# Side-chain changes in a minibinder for a DUF3617 protein

The target, a DUF3617 domain-containing protein from Gammaproteobacteria (possibly a single domain of it): MRIVLITLSLLLPTTAQANPKLDMEPGKWQHSFSLQSAGGELEQAMAEMQKQLASMPAQQRQMMEAMLKQQGMSLSLDGGSIEVCLTAADIARGQTPQQDGCQQQLTEQGGRYLVSFQCTNPPSKGQGEFRLLNRKAYEGNLQVETSVKGKPQQMTMQQQGKWLGPCT

The starting binder, 88 residues long: QEEQEELEEEFQEAFMNFMAEIVEIRRAFRRRGRLRRHRKGDKGDKGDKDDDDDDDPPHPEFFLVNDIAIALLRFLIRFLYLYDKLQD

Computed backbone of the complex, before any changes:
């Protein structure tokens, strides 16, 4: 009596590609960022930063706006937001080049997207999550740790995305 | 005062570098996959397969937004360092 090794040909689970399609409406998106720290030092520095931005010469600001506009972007200095035009090809293309000295990871988990990053110079790391609310909106948050002169600093960044309409 | 003028100059330089960085992130995002895959095929003389390691990840806008957010955070951390230096 012979063993029959029925093959267990198993079914390698062909990894059904769990990469979900990115279900975002192409067009102009507004991405808003707000930052907070527990110690208040970041808020004081950010208030000084806003004064410096408000005093920037108009010619210099116009040149930067033109540079951004060439790439389909626009920055709102008052509102802490940037507008970006995303085509269907941009959304389908996916991965961006990483900044020098930074690594980031994105993992999708049940409709949430877990994000982490680690950078050098300045040393910093963060983790958080993003969630698509629908094709035209997302929200997210990021917890960031860094060190300034040996003192740890912790920050939270809240992020929101909103589709504004077609590009141009 | 000299300290105030120095801070203003260093801030403007850091901010211009930040703006250039986000422009470059967006610019590279728009064309990166095409360039890397085609150049890799050119160099290896074999680019007709998915030996390109660039899969389109499922959420490319989150990567772009994260790259911009990280650039913003690095700028703010650098500015915080400049601000703290002024207190010396």
């Amino acid at each position: 009596m012979r063993i029959v090794l029925i093959t267990l040909s198993l079914l390698l689970p062909t990894t059904a590609q769990a990469n979900p399609k990115l279900d975002m409406e192409p067009g102009k998106w507004q991405h808003s960022f707000s930052l907070q720290s527990a110690g208040g030092e970041l808020e004081q520095a950010m208030a000084e930063m806003q004064k410096q931005l408000a005093s920037m010469p108009a010619q210099q600001r116009q040149m930067m706006e033109a540079m951004l506009k060439q790439q389909g972007m626009s920055l709102s200095l008052d509102g802490g937001s940037i507008e970006v035009c995303l085509t269907a090809a941009d959304i389908a293309r996916g991965q961006t080049p990483q900044q020098d000295g930074c690594q980031q990871q994105l993992t999708e988990q049940g409709g949430r997207y877990l994000v982490s990053f680690q950078c050098t110079n300045p040393p910093s790391k963060g983790q958080g999550e993003f969630r698509l609310l629908n094709r035209k909106a997302y929200e997210g948050n990021l917890q960031v740790e860094t060190s300034v002169k040996g003192k740890p600093q912790q920050m939270t960044m809240q992020q929101q995305g909103k589709w504004l309409g077609p590009c141009t | 005062q000299e300290e105030q003028e120095e801070l203003e100059e260093e801030f403007q330089e850091a901010f211009m570098n930040f703006m250039a960085e986000i422009v470059e992130i967006r610019r590279a995002f728009r064309r990166r996959g095409r360039l890397r895959r085609h150049r890799k095929g050119d160099k290896g003389d074999k680019g007709d397969k998915d030996d390109d390691d660039d899969d389109d990840p499922p959420h490319p806008e989150f990567f772009l937004v994260n790259d911009i957010a990280i650039a913003l955070l690095r700028f703010l951390i650098r500015f915080l360092y400049l601000y703290d230096k002024l207190q010396d």

The site spans a methionine-rich helical stretch of the target (M49, M64, M67), strands bearing hydrophobic side chains (F33, F117, Y138, M157), and a loop from G94 to D100. The binder meets it with two helices joined by a loop.

Every structure and binding change here is a computational prediction, not an observation. Each variant is compared with its parent, the best design up to that point. Changes are always in the binder, and target residues are identified as such.

## The first helix and the connecting loop

What is the impact of F15L on binding strength? Predicted strength is essentially unaffected, so the parent stays. In the first helix, F15 rests against target L53, M56 and M64. Leucine loses L53 but still reaches both methionines, which suggests that a smaller hydrophobic side chain can serve here.

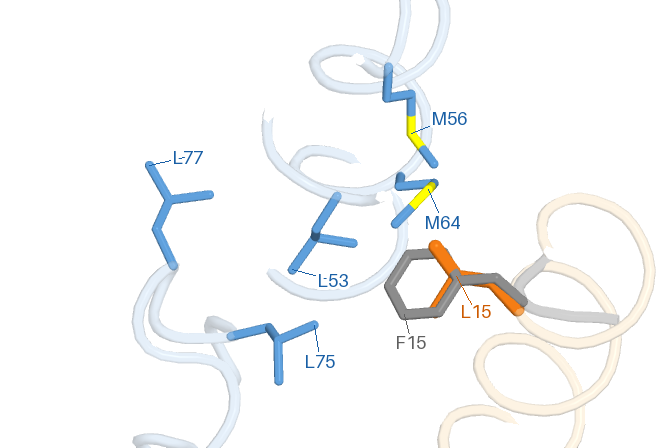
F15L beside target L53, M56 and M64, with the old side chain gray, the new one orange and target residues blue. The close-ups each come from a single predicted structure, whose polar contacts are dashed; a bond that most other predictions lack is treated as absent in the text.

Do L7N, R27Q, F29S and H59F together make the binder bind better? No, predicted binding stays about the same, and none is adopted. In the first helix, N7 lets go of target E48, Q27 still touches target Q71, and S29 trades packing against target D90 and T96 for a hydrogen bond to Q95. In the loop, residue 59 leaves target L22 and Y113 for Q95, T96 and P97. Gains and losses may cancel.

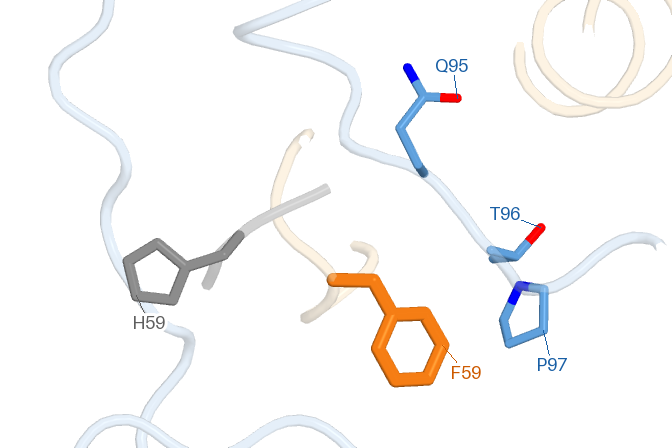
H59F near target Q95, T96 and P97, with the old binder superimposed on the new pose.

Would Q12Y compromise the hold on the target? Unlikely; the hold is predicted to tighten, and this variant becomes the parent. Q12, in the first helix, only grazes target P57 and Q60, whereas tyrosine packs against Q60. The broad ring probably covers surface that the flexible glutamine leaves open.

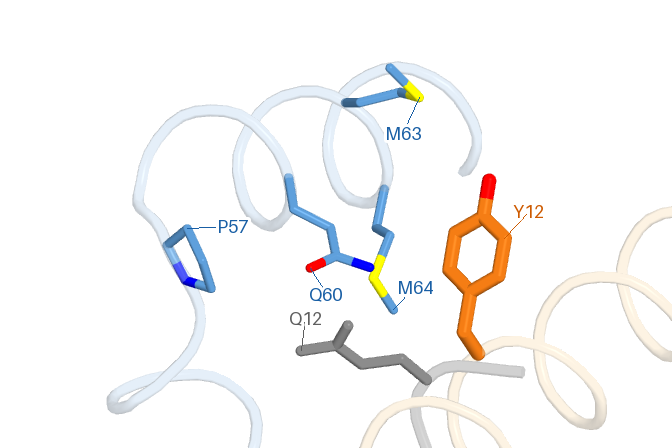
Q12Y with target P57, Q60, M63 and M64.

## The second helix and its flanks

Should D56Y, P58N, V65L and D88Y be prioritized as a set? No, predicted binding falls, and the parent stands. In the loop, Y56 loses aspartate's faint contact with target Q95 and T96, while N58 reaches target A18 and N19. In the second helix, L65 adds target V84 to its contacts with H31 and Y138. At the binder's end, Y88 touches target K149 but cannot form aspartate's salt bridge. That lost charge pair is a plausible cost, though no change is isolated.

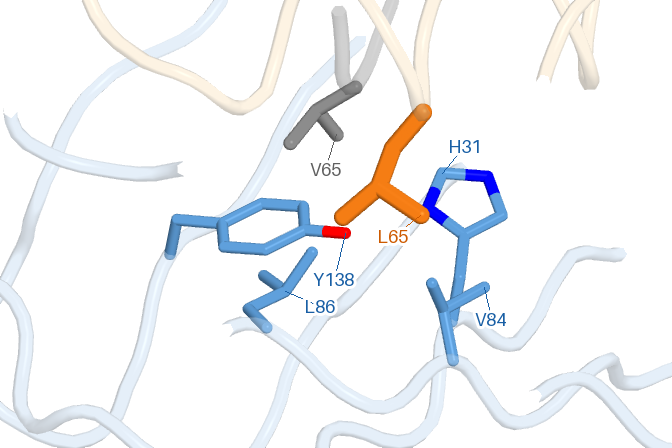
V65L among target H31, V84, L86 and Y138.

What does L86M do to the interaction? It tightens it in the model, and the change is carried forward. Near the end of the second helix, leucine has no lasting target contact, and methionine only brushes target Q52. Binder L80 gains target A45 while binder Y83 loses it, so the contacts offer no clear explanation.

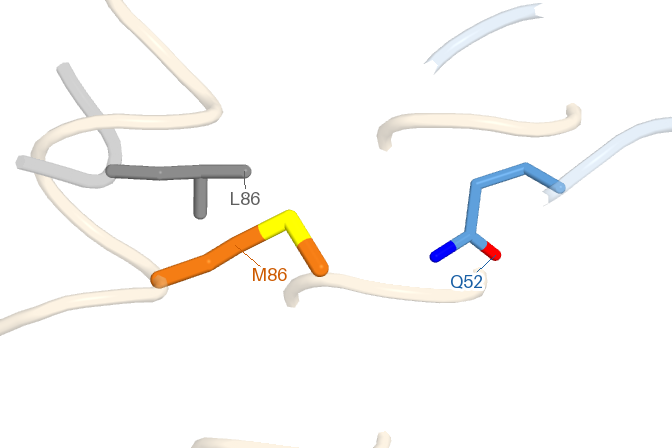
L86M near target Q52.

Are E21D and L76A a pair to keep or to toss? Keep; predicted binding improves, and both enter the parent. Residue 21, in the first helix, grazes target Q99 before and after. L76, in the second, packs against target L35, A45 and M46, whereas alanine only skims L35 and L42. Meanwhile binder F11, F18 and I22 gain contacts. Less bulk may let the helices settle differently, but the credit belongs to the pair.

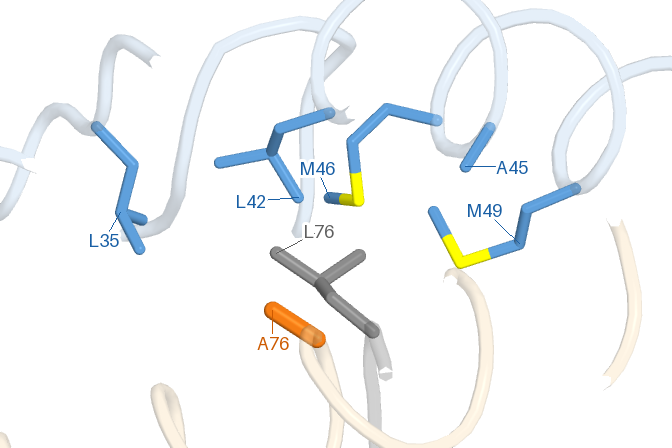
L76A facing target L35, L42, A45, M46 and M49.

How does L72V affect binding strength? Predicted strength decreases, so leucine stays. From the middle of the second helix, L72 reaches target F33, L35, G79 and M157. Valine retains only F33 and M157. It is a carbon shorter and branches close to the backbone, so it probably fits this hydrophobic pocket less well.

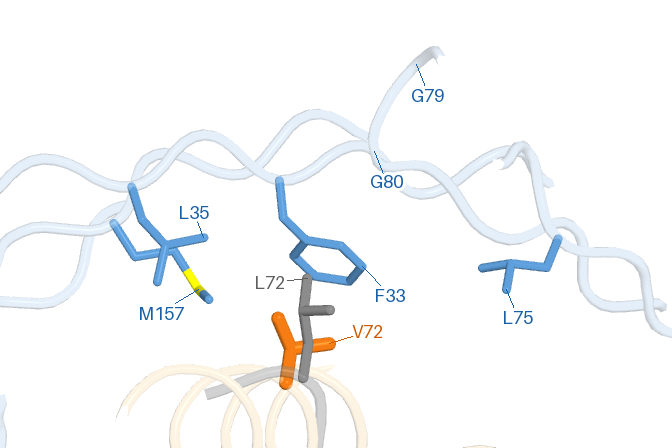
L72V with target F33, L35, G79 and M157.

Does A71P make the binder bind better? No, it is predicted to bind far worse and is dropped. Alanine and proline alike scarcely touch target Q99, yet the whole pose shifts, and binder F18, R26 and F29 lose contacts. Proline has no backbone amide hydrogen to donate, so it likely distorts the second helix and displaces the side chains that do the binding.

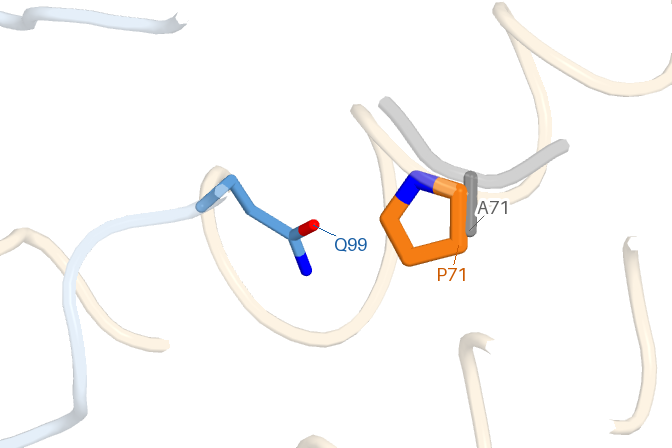
A71P next to target Q99.

## Polar contacts along both helices

Would R26I compromise the hold? Unlikely; the predicted hold is about the same, and the parent is retained. In this parent, R26 of the first helix hydrogen-bonds to the backbone of target Q71 and E83 and lies against Q71 and I82. Isoleucine packs against target M73 and V84 instead. Hydrophobic contact apparently makes up for the missing hydrogen bonds.

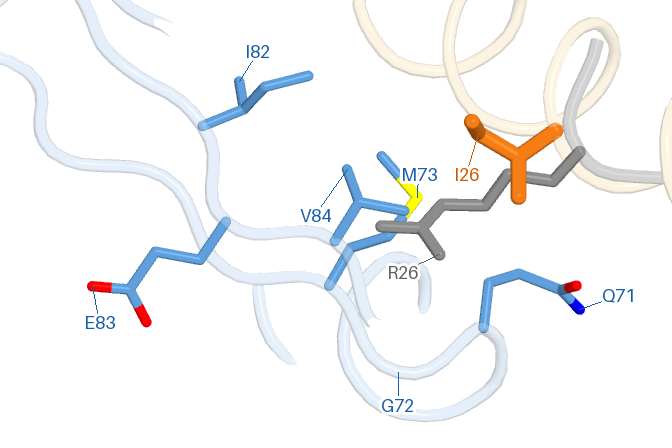
R26I amid target Q71, M73, I82, E83 and V84.

Should Y83T be prioritized? No, predicted binding drops, and tyrosine remains. Late in the second helix, Y83 lies along target Q44, A45 and E48 and hydrogen-bonds to Q44. Threonine hardly reaches A45. It also has a hydroxyl, but seems to lack the length and flat surface needed to engage this target helix.

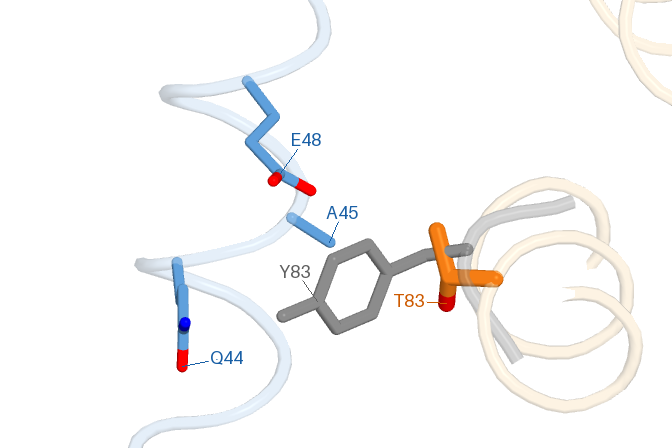
Y83T opposite target Q44, A45 and E48.

What do F62A, F63Y, A71F and R74L, all in the second helix, do to the interaction? They loosen it greatly in the model and are discarded. A62 loses target L132 and Y138, though it gains L106. Y63 loses target T96, and F71, like alanine, only grazes target Q99. L74 packs against target C119 and P122 but cannot make arginine's hydrogen bonds to Q99 and the backbone of D100 and N121. Losing those bonds and the ring at 62 are both plausible causes, and this variant cannot separate them.

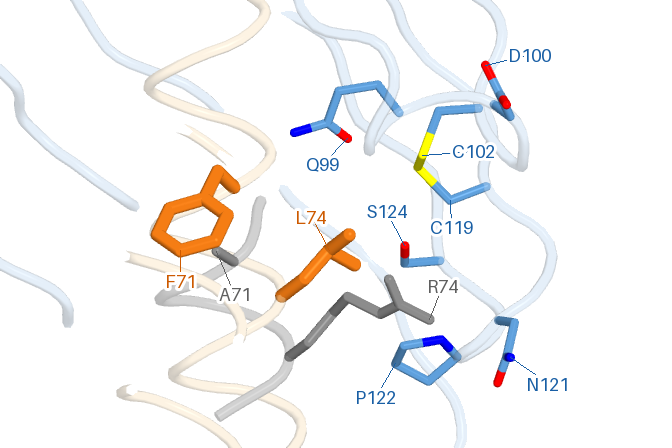
R74L and A71F with target Q99, D100, C119, N121 and P122.

## The loop and the strand-facing surface

Is P57D one to keep or to toss? Toss; predicted binding worsens sharply. Neither residue at this binder loop position has a stable target contact, so direct contacts do not explain the result. Binder Y12, F15 and F18 lose partners far away. Proline restricts the backbone and may help set the loop's shape, but that is conjecture.

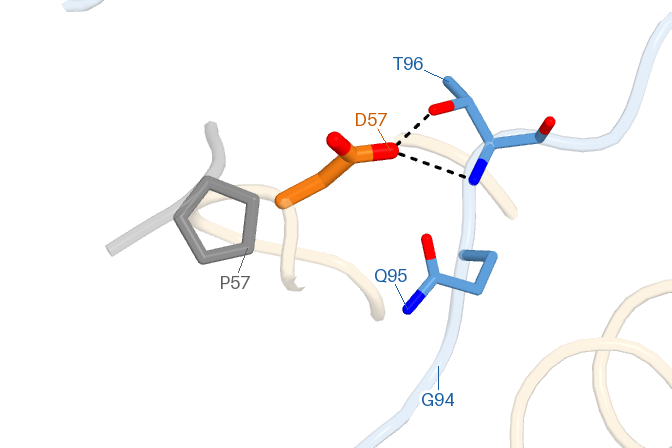
P57D near target G94, Q95 and T96.

What is the impact of L72Y on binding strength? Predicted strength decreases, and the parent keeps leucine. Tyrosine preserves contact with target F33, L35 and M157 but loses G79, as valine does. With both a smaller and a larger replacement faring worse, the pocket appears to select for leucine's shape.

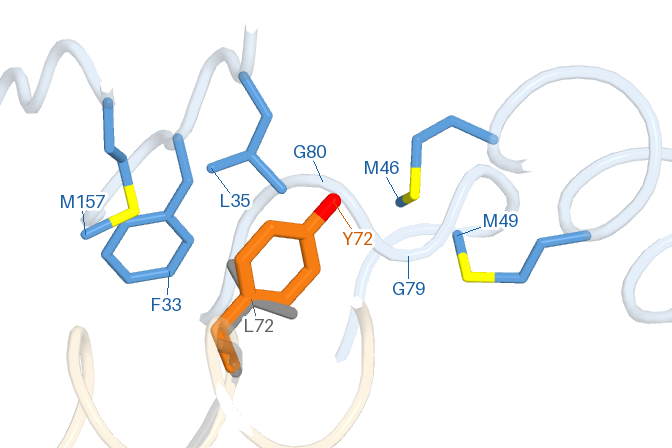
L72Y with target F33, L35, G79 and M157.

Do R27Q, E61F, F63E and F79A together make the binder bind better? Yes, predicted binding goes up, and all four pass into the parent. In the first helix, Q27 touches target Q71, where this parent's arginine has no steady partner. At the start of the second, F61 keeps glutamate's contacts with target M24 and L86 and adds W29, H31, I91 and Y138. E63 keeps target L106 and exchanges packing against T96 and Q104 for a hydrogen bond from its backbone to Q104. A79 keeps target M49 but loses M46. Replacing a charge with a ring in the largely hydrophobic pocket at 61 is an appealing explanation, though it is never tested alone.

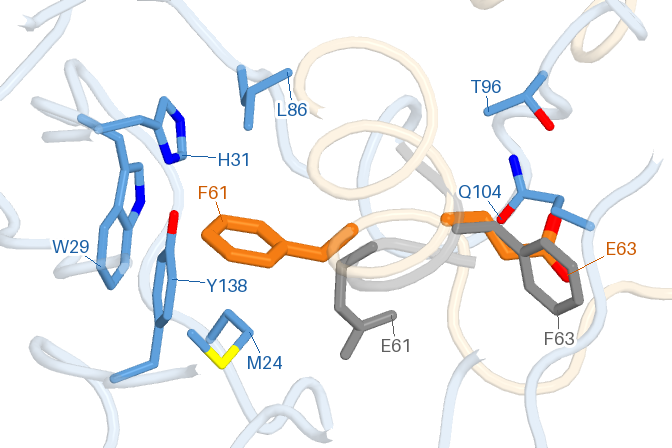
E61F and F63E with target M24, W29, H31, L86, Q104 and Y138.

## Around target D90 and Q95

Would F29R compromise the hold? Unlikely; the predicted hold hardly changes, and the parent stays. F29, in the first helix, covers target D90, G94, Q95 and T96 and shares a backbone hydrogen bond with Q95. Arginine only skims D90, Q95 and T96, with no salt bridge. The ring's many contacts seem to matter less than they appear to.

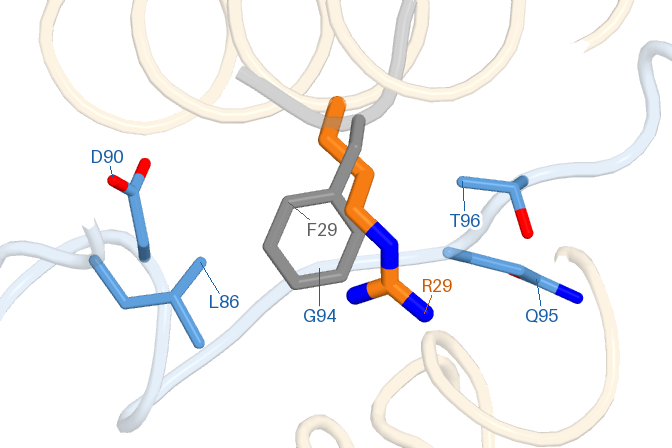
F29R beside target D90, G94, Q95 and T96.

Should R26M be prioritized? There is no particular reason to; predicted binding is about level, and arginine stays. Methionine preserves the packing against target Q71 and M73 but gives up the hydrogen bond to the C85 backbone and the salt bridge with D90. Binder R30, one helical turn along, picks up both and may compensate. As with isoleucine, position 26 seems able to do without a charge.

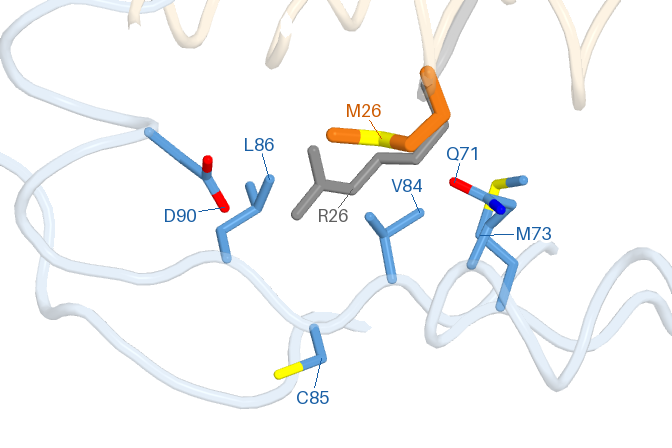
R26M with target Q71, M73, C85 and D90.

What do F11L, F29N, L64S and N66T do to the interaction? They are predicted to loosen it greatly, and none is kept. In the first helix, L11 retains target M49 and swaps E48 and Q52 for L53. N29 keeps only target T96 and adds a hydrogen bond from its backbone to R93. In the second, S64 loses leucine's contact with target L86, and T66 loses target F130 and the hydrogen bond to Q104. Since position 29 tolerates arginine, suspicion leans toward the other changes, but none is tested singly.

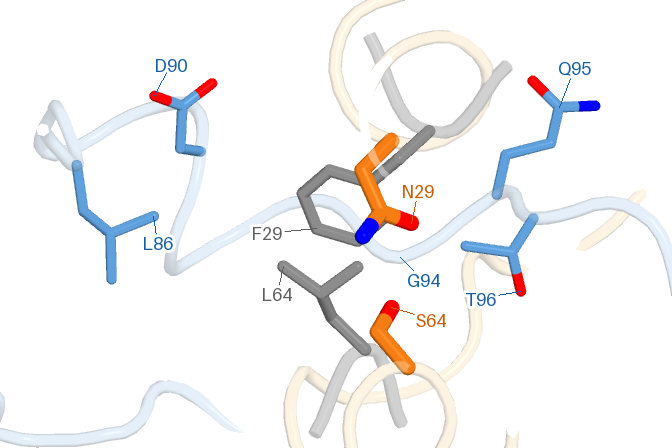
F29N and L64S with target L86, D90, G94, Q95 and T96.

## What this target wants from a binder

The best design carries Q12Y, E21D, R27Q, E61F, F63E, L76A, F79A and L86M. It is predicted to bind far better than the starting binder, with a confidently modelled interface.

Its sequence: QEEQEELEEEFYEAFMNFMADIVEIRQAFRRRGRLRRHRKGDKGDKGDKDDDDDDDPPHPFFELVNDIAIALLRFAIRALYLYDKMQD

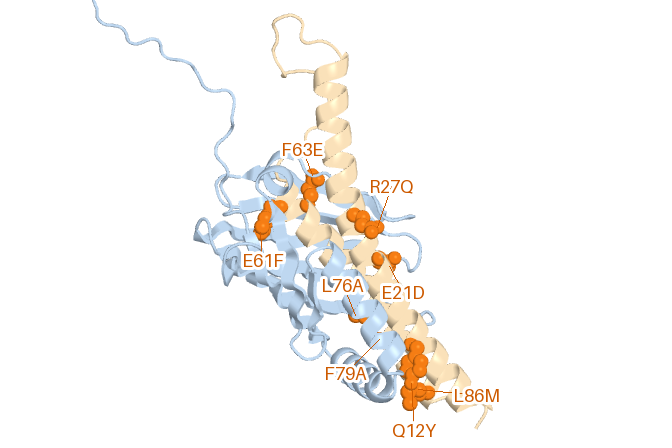
The final complex, with the target pale blue, the binder pale orange and side chains that differ from the start as orange spheres.

The predictions favor hydrophobic side chains on the first helix, where binder F11, Y12, F15 and M19 meet the target's methionine-rich surface. Tyrosine beats glutamine at 12, while either leucine or phenylalanine serves at 15.

On the second helix, the clearest preferences are leucine at 72, against target F33, L35 and M157, and tyrosine at 83, along target Q44 to E48. Methionine is favored at 86 for unclear reasons. Grouped changes lend weaker support to rings at 61 and 62 near target Y138, alanine at 76 and 79, and retaining the polar links from binder N66 to target Q104, R74 to target Q99, D100 and N121, and D88 to target K149.

Positions 26 and 29 are forgiving despite their contacts, whereas residues that hardly touch the target can matter greatly. The predictions argue against proline at 71, aspartate in place of the loop proline at 57, valine or tyrosine at 72, and threonine at 83.